# A Nanobody Against Ferrous Iron Transport Protein A

A glutamine sits on a short helix near the start of our target, just past a strand of isoleucine, leucine and proline. Its amide can donate and accept hydrogen bonds, while its carbon stem offers a surface to rest against. It belongs to ferrous iron transport protein A from Clostridia, and our binder is a nanobody.

The target sequence: MTDTILPLSQLPNGAAGTIKYLTAQGQVRRHLLDLGLVAGSRIESIRRSPAGDPTAFNIRGAIIALRNEDADQIFITIDKTMEGKNECHR

The starting nanobody: EVQLQASGGGLVQPGGSLRLSCAASGIIFSTFTVSWYRQAPGKQREVVATIIRDGRTLYQDSVEGRFTISRDMAKNTVYLQMNSLKPEDTAVYFCNAVDTDDGIYIYWGQGTQVTVSS

Every structure and binding outcome here is computed, and nothing is measured. Numbering runs sequentially along each chain, without an antibody scheme.

That glutamine is the target's Gln10. At the outset, the nanobody's CDR1 meets it and target Leu6, CDR2 covers target Pro7, Gln10 and Asp72, and CDR3 stretches from target Thr4 and Pro12 toward the C-terminal tail. We compare each mutant with the working design, the best so far.

## 1. Y107D

Y107D, in CDR3, is predicted to weaken binding. The tyrosine lies against target Lys85, and with aspartate the complex has no reliable pose. An acid might seem a natural partner for lysine, but it may be a poor replacement for a broad ring.

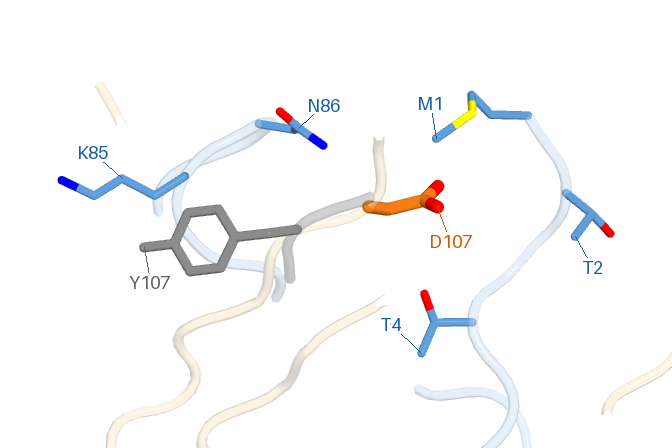
Y107D laid onto the earlier pose near target Thr4, Lys85 and Asn86, with the old side chain gray, the new one orange and target residues blue. Here and below, any dashes link polar atoms that lie close in one sampled model; the text goes by what most predictions agree on, which may be fewer bonds.

## 2. N96L

With N96L, at the base of CDR3, binding is predicted to diminish. The asparagine hydrogen-bonds to target Thr4, and the mutant cannot be placed with confidence. Leucine is larger and nonpolar, so it may fit badly beside that hydroxyl.

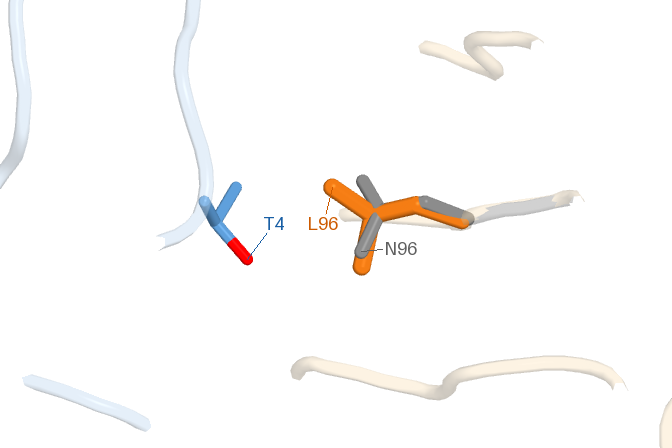
N96L overlaid on the earlier pose, beside target Thr4.

## 3. I52K

The CDR2 substitution I52K is predicted to weaken binding. Isoleucine rests on target Gln10, whereas the lysine version finds no dependable arrangement. We are trading a compact hydrophobe for a flexible, charged chain, but the contacts do not tell us why that costs this design.

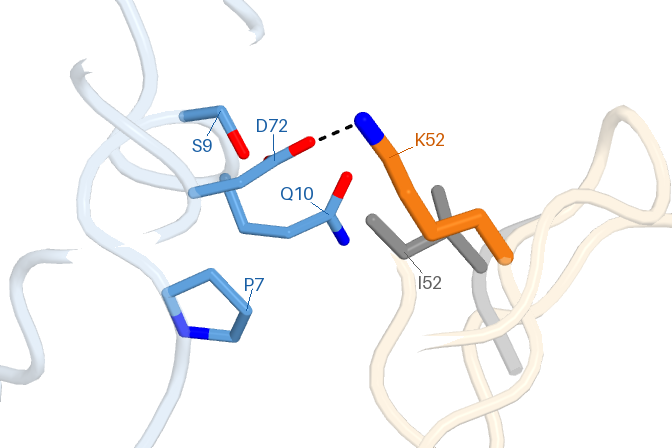
I52K with target Pro7, Ser9, Gln10 and Asp72.

## 4. I52F

At the same position, I52F is also predicted to diminish binding. Isoleucine's contact with target Gln10 gives way to an uncertain pose. Phenylalanine keeps the hydrophobic character, so perhaps its rigid ring is awkward against the helix.

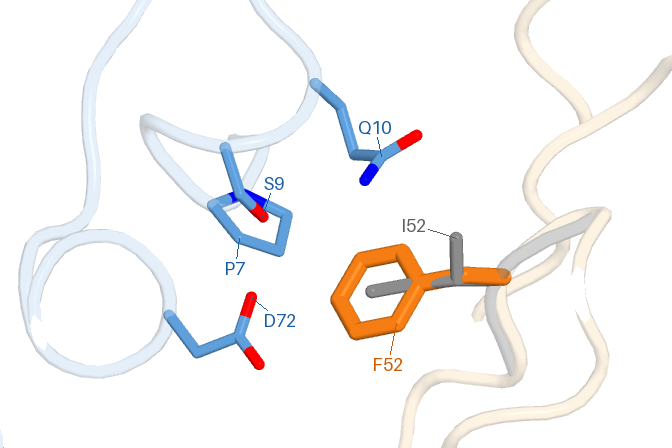
I52F laid onto the earlier pose, near target Pro7, Gln10 and Asp72.

## 5. I52K+Y107H

Combining I52K+Y107H is predicted to weaken binding. The original side chains touch target Gln10 and Lys85, respectively, and the mutant has no trustworthy placement. Since the lysine is unfavorable alone in this background, we learn little about histidine.

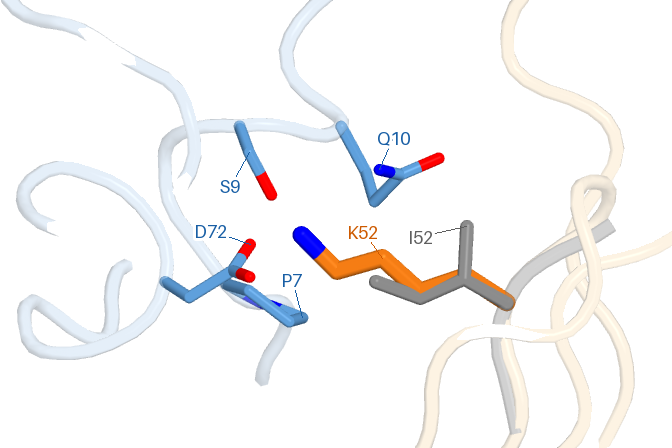
I52K superposed on the earlier pose, with target Ser9, Gln10 and Asp72.

## 6. T33Y

In CDR1, T33Y is predicted to diminish binding. Threonine nestles against target Leu6 and hydrogen-bonds to Gln10; with tyrosine, the docking is unresolved. Both have a hydroxyl, but tyrosine's sits beyond a large ring that probably lacks room here.

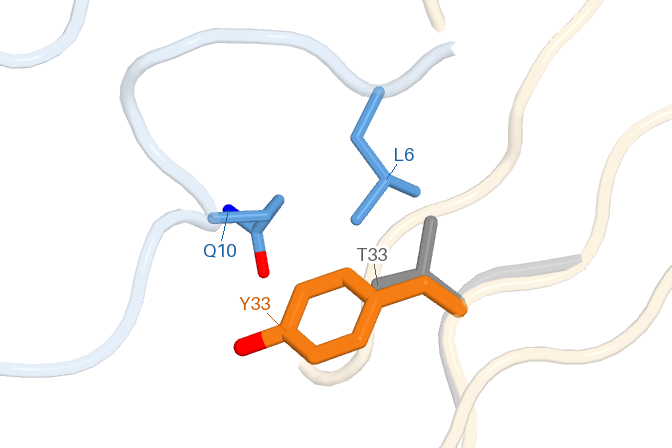
T33Y overlaid on the earlier pose, beside target Leu6 and Gln10.

## 7. I52K+D102N

For I52K+D102N, binding is predicted to weaken. Binder Ile52 leans on target Gln10, while Asp102 in CDR3 has no lasting partner on the target. No convincing complex emerges, and the lysine alone could account for that.

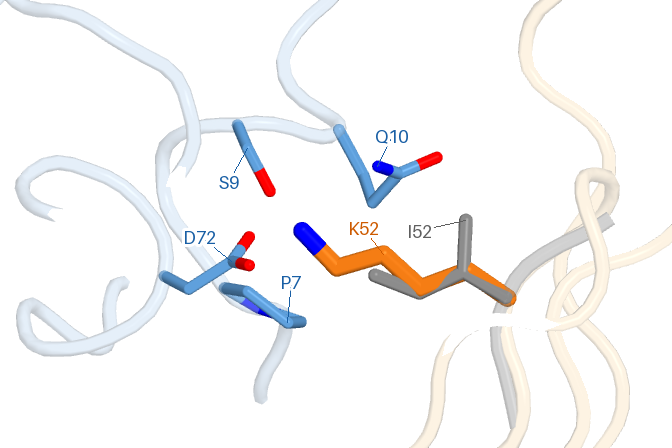
I52K laid onto the earlier pose, near target Pro7, Gln10 and Asp72.

## 8. R56S

R56S, in CDR2, is predicted to diminish binding. The arginine lies along target Asn68 and forms a salt bridge with Asp72, and the serine mutant's position is uncertain. Serine is short and neutral, which suggests that this acidic spot benefits from a positive charge within reach.

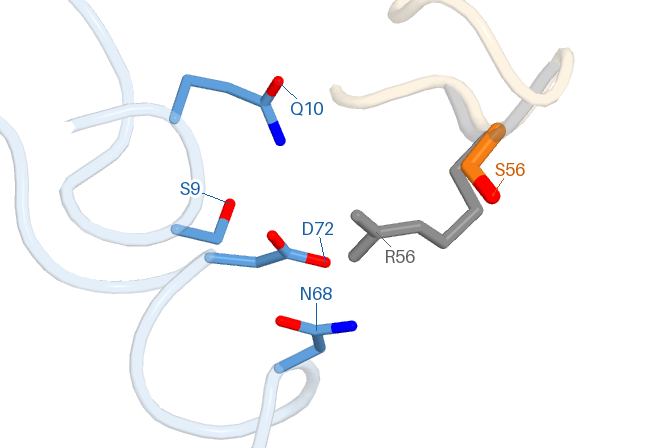
R56S overlaid on the earlier pose, with target Asn68 and Asp72.

## 9. R56I+L58F

The CDR2 pair R56I+L58F is predicted to weaken binding. It removes the arginine paired with target Asp72 and enlarges the leucine covering target Pro7 and Asp72. No reliable pose results, and either lost charge or added bulk could be responsible. We still hold the starting sequence.

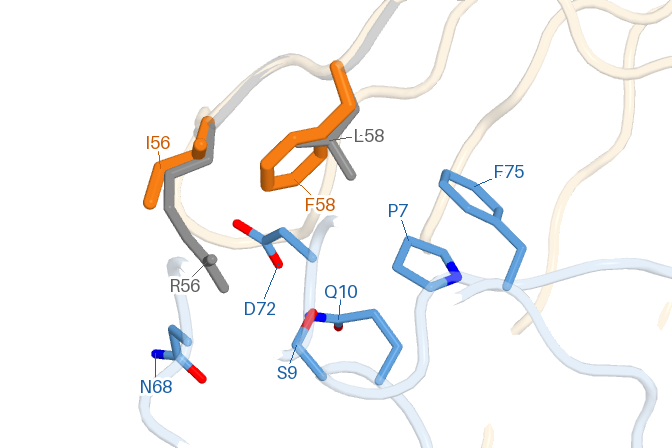
R56I+L58F laid onto the earlier pose, near target Pro7, Asn68, Asp72 and Phe75.

## 10. D102N+I106V

Within CDR3, D102N+I106V is predicted to strengthen binding. Binder position 102 has no steady target contact before or after. Valine keeps isoleucine's contact with target Thr4, adds Thr81 and makes a backbone-to-backbone hydrogen bond with Gly84, although binder Asn96 loses its bond to target Thr4.

The smaller side chain may let the target's tail draw closer, but removing aspartate's charge could also matter. Both substitutions enter the working design.

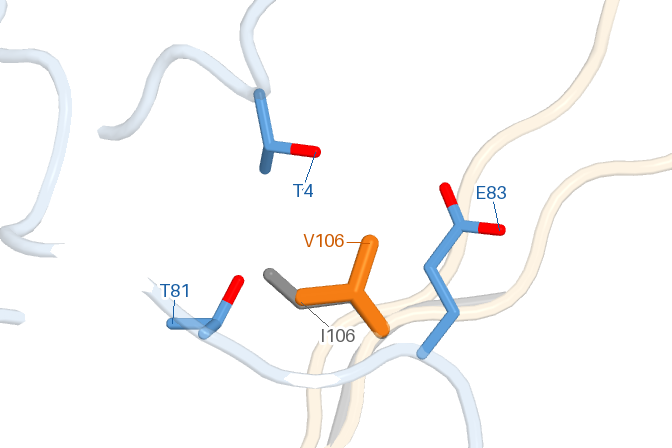
I106V with target Thr4, Thr81 and Glu83.

## 11. I52K+Y107H

On this background, I52K+Y107H is predicted to weaken binding sharply. Binder Ile52 now touches target Pro7 as well as Gln10, and binder Tyr107 rests on target Gly84. Replacing both leaves no credible pose, and we cannot divide the blame.

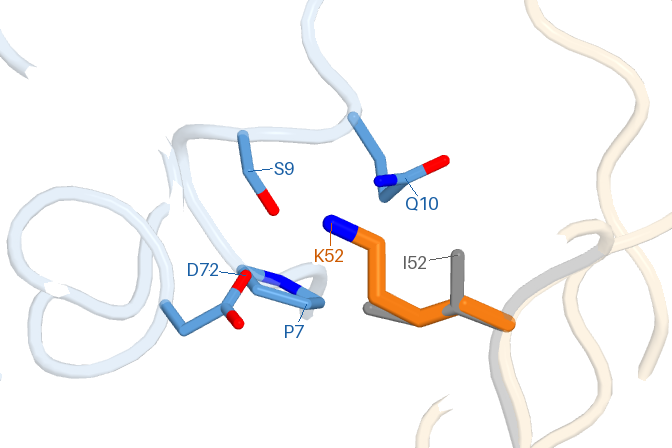
I52K superposed on the earlier pose, beside target Pro7, Gln10 and Asp72.

## 12. T33V+Y105R

T33V+Y105R is predicted to boost binding. Valine has threonine's shape with a methyl in place of the hydroxyl, so it gives up the hydrogen bond to target Gln10 while fitting against both Leu6 and Gln10. In CDR3, the tyrosine has no stable contact, and arginine only grazes target Gly84. Binder Ile52 lets go of target Pro7, and binder Ile104 and Val106 leave target Thr81.

A better hydrophobic match to target Leu6 is plausible, though neither substitution is isolated. We carry both forward.

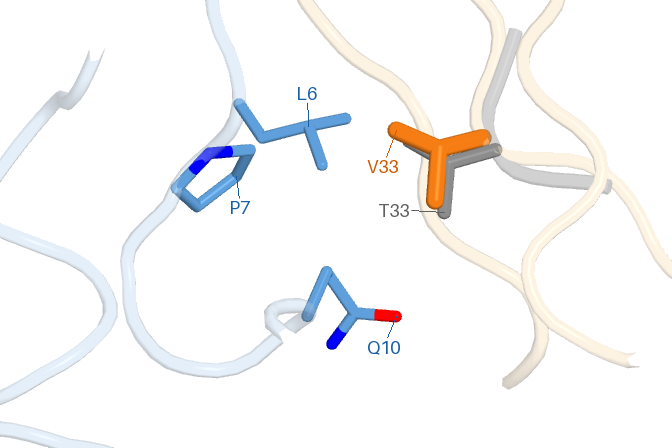
T33V with target Leu6, Pro7 and Gln10.

## 13. T57P

With T57P, in CDR2, binding is predicted to strengthen. Neither threonine nor proline holds any steady contact with the target, so contacts do not explain the gain. Proline restricts the backbone and might steady its neighbors, binder Arg56 and Leu58. It joins the working design.

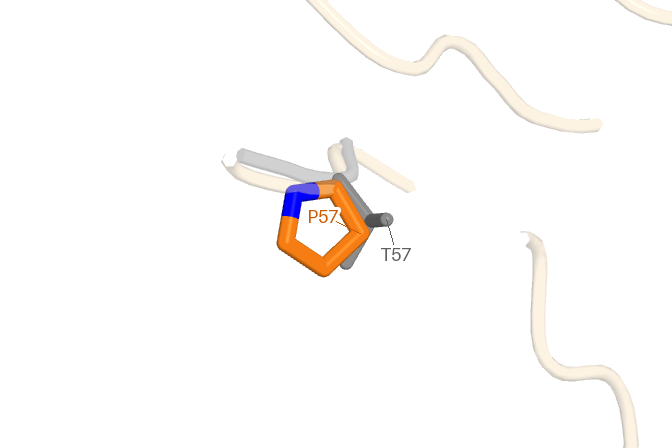
T57P, with no target residue close enough to be drawn.

## 14. Y107S

Y107S is predicted to diminish binding. By now the tyrosine merely brushes target Asn86, and serine makes no persistent contact. So small a change hardly explains the result; as with the aspartate substitution, losing the ring may affect how CDR3 is supported.

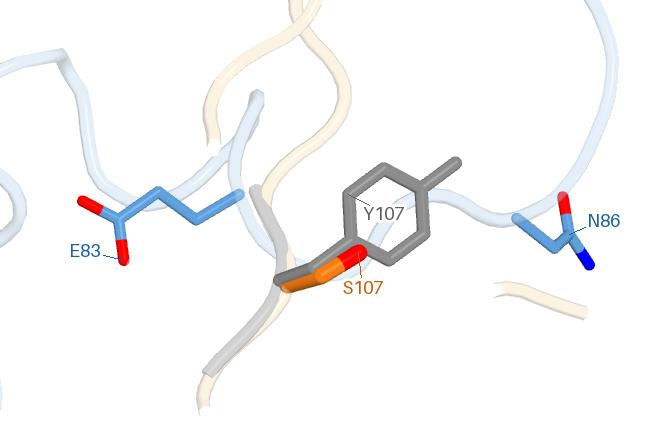
Y107S near target Glu83 and Asn86.

## 15. V33T+L58K

V33T+L58K is predicted to weaken binding greatly. Valine sits against target Leu6 and Gln10, and leucine now spans target Pro7, Asp72 and Phe75. The mutant has no dependable placement. Earlier designs dock with threonine, so suspicion falls on a lysine charge between the target's proline and phenylalanine, though that remains an inference.

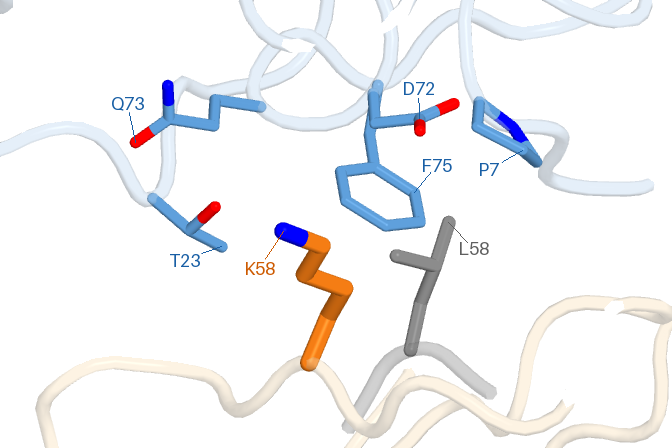
L58K with target Pro7, Asp72 and Phe75.

## 16. S35N+R105I

Under S35N+R105I, binding is predicted to diminish markedly. In CDR1, serine only skims target Ile5, while asparagine hydrogen-bonds to its backbone; binder Tyr37 also gains packing against that residue. Binder position 105 has no steady contact as arginine or isoleucine.

Notice that added contacts accompany a worse outcome, which they leave unexplained. Losing a positive charge near the target's glutamate-bearing tail is one possibility.

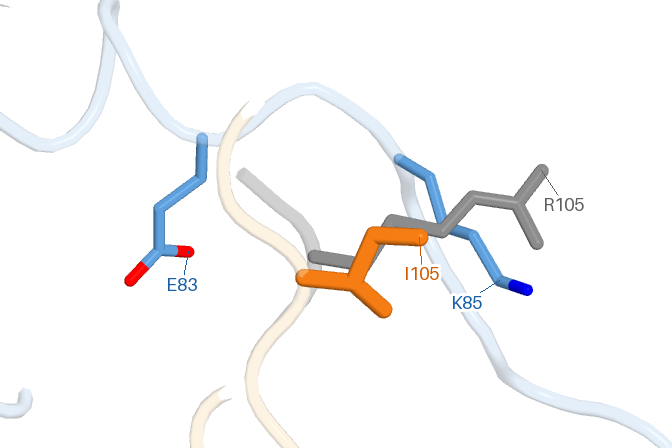
R105I near target Glu83 and Lys85.

## 17. S35R+L58P

S35R+L58P is predicted to weaken binding substantially. The serine makes glancing contact with target Ile5, the leucine covers target Pro7, Asp72 and Phe75, and the mutant settles into no clear pose. Arginine may crowd the interface, while proline shortens the side chain and may distort CDR2.

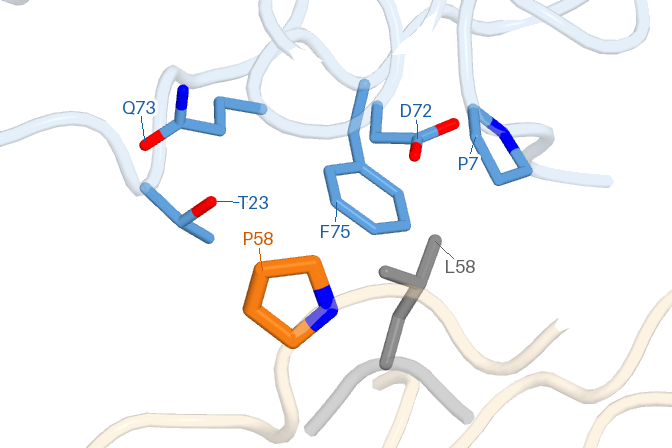
L58P laid onto the earlier pose, near target Pro7, Asp72 and Phe75.

## 18. R53D+L58R

In CDR2, R53D+L58R is predicted to diminish binding steeply. The original arginine lightly touches target Gln10, and leucine again lies over target Pro7, Asp72 and Phe75. The mutant's docking is uncertain. Aspartate brings negative charge toward an acidic target, and the new arginine puts a charge on a largely nonpolar patch; either might hurt.

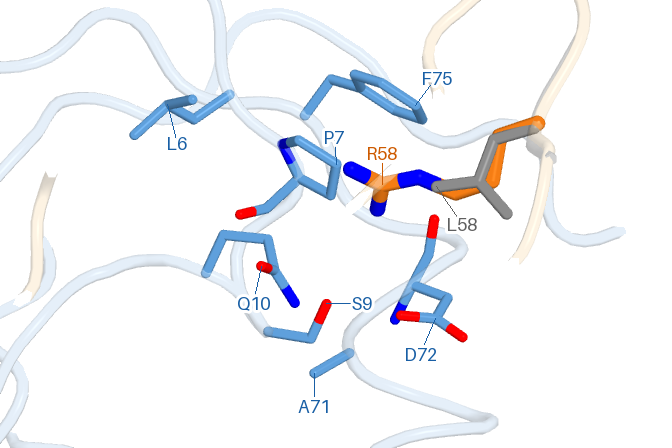
L58R overlaid on the earlier pose, with target Pro7, Asp72 and Phe75.

## 19. I52K

Made on the current working design, I52K is predicted to strengthen binding. Lysine keeps isoleucine's contact with target Gln10 and reaches Asp72, packing against it and forming a salt bridge. The pose shifts: binder Arg56 gives up its own bridge to target Asp72, and binder Leu58 leaves target Phe75.

This very substitution is unfavorable in the starting sequence. The intervening changes presumably let lysine take over the charge pairing, though we cannot say which ones. We keep it.

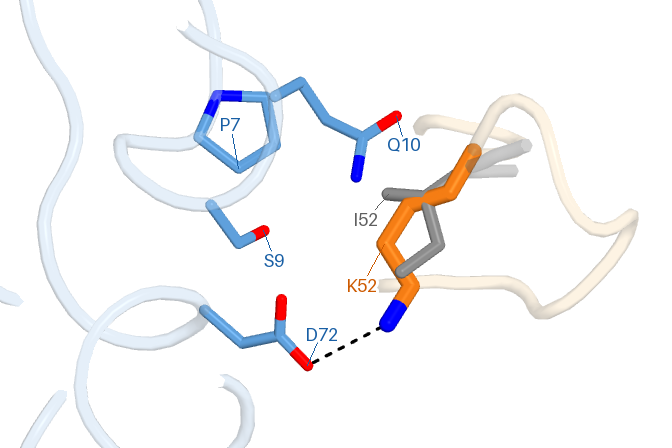
I52K beside target Pro7, Ser9, Gln10 and Asp72.

## What the target wants

The best design carries T33V+I52K+T57P+D102N+Y105R+I106V. Its modelled interface is confident, and it is predicted to bind far more strongly than the start.

The final nanobody: EVQLQASGGGLVQPGGSLRLSCAASGIIFSTFVVSWYRQAPGKQREVVATIKRDGRPLYQDSVEGRFTISRDMAKNTVYLQMNSLKPEDTAVYFCNAVDTDNGIRVYWGQGTQVTVSS

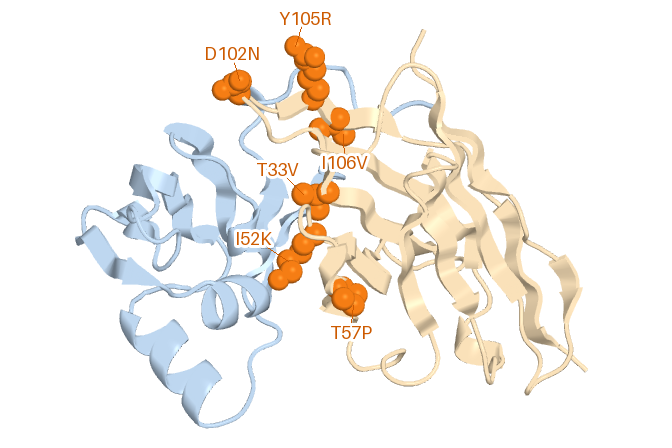
The final complex, with the target pale blue, the binder pale orange and side chains that differ from the start as orange spheres.

The predictions favor compact side chains over the target's early strand. Binder Val33 and Val98 cover target Leu6, binder Thr50 and Leu58 cover target Pro7, and binder Val47 meets target Ile5. Along CDR3, Thr100 and Ile104 rest on target Pro12, with Ile104 also reaching target Ile78 and Met82. Binder Val106 lies against target Thr4, Glu83 and Glu87, and binder Trp108 shares that last contact.

Polar contacts frame this packing. Binder Tyr37 hydrogen-bonds to the backbone of target Ile5, binder Asp61 to target Gln25, and the backbone of binder Arg53 to target Gln10. Target Asp72 appears to want a long, positive side chain, supplied first by binder Arg56 and finally by Lys52.

On the binder, the predictions argue against large rings at 33 and 52, leucine at 96, and small replacements for Tyr107. They also favor leaving Ser35 and Leu58 alone, although those are only changed alongside other residues. Finally, they favor proline at 57, away from the target, and lysine at 52 only in the company of the other retained substitutions.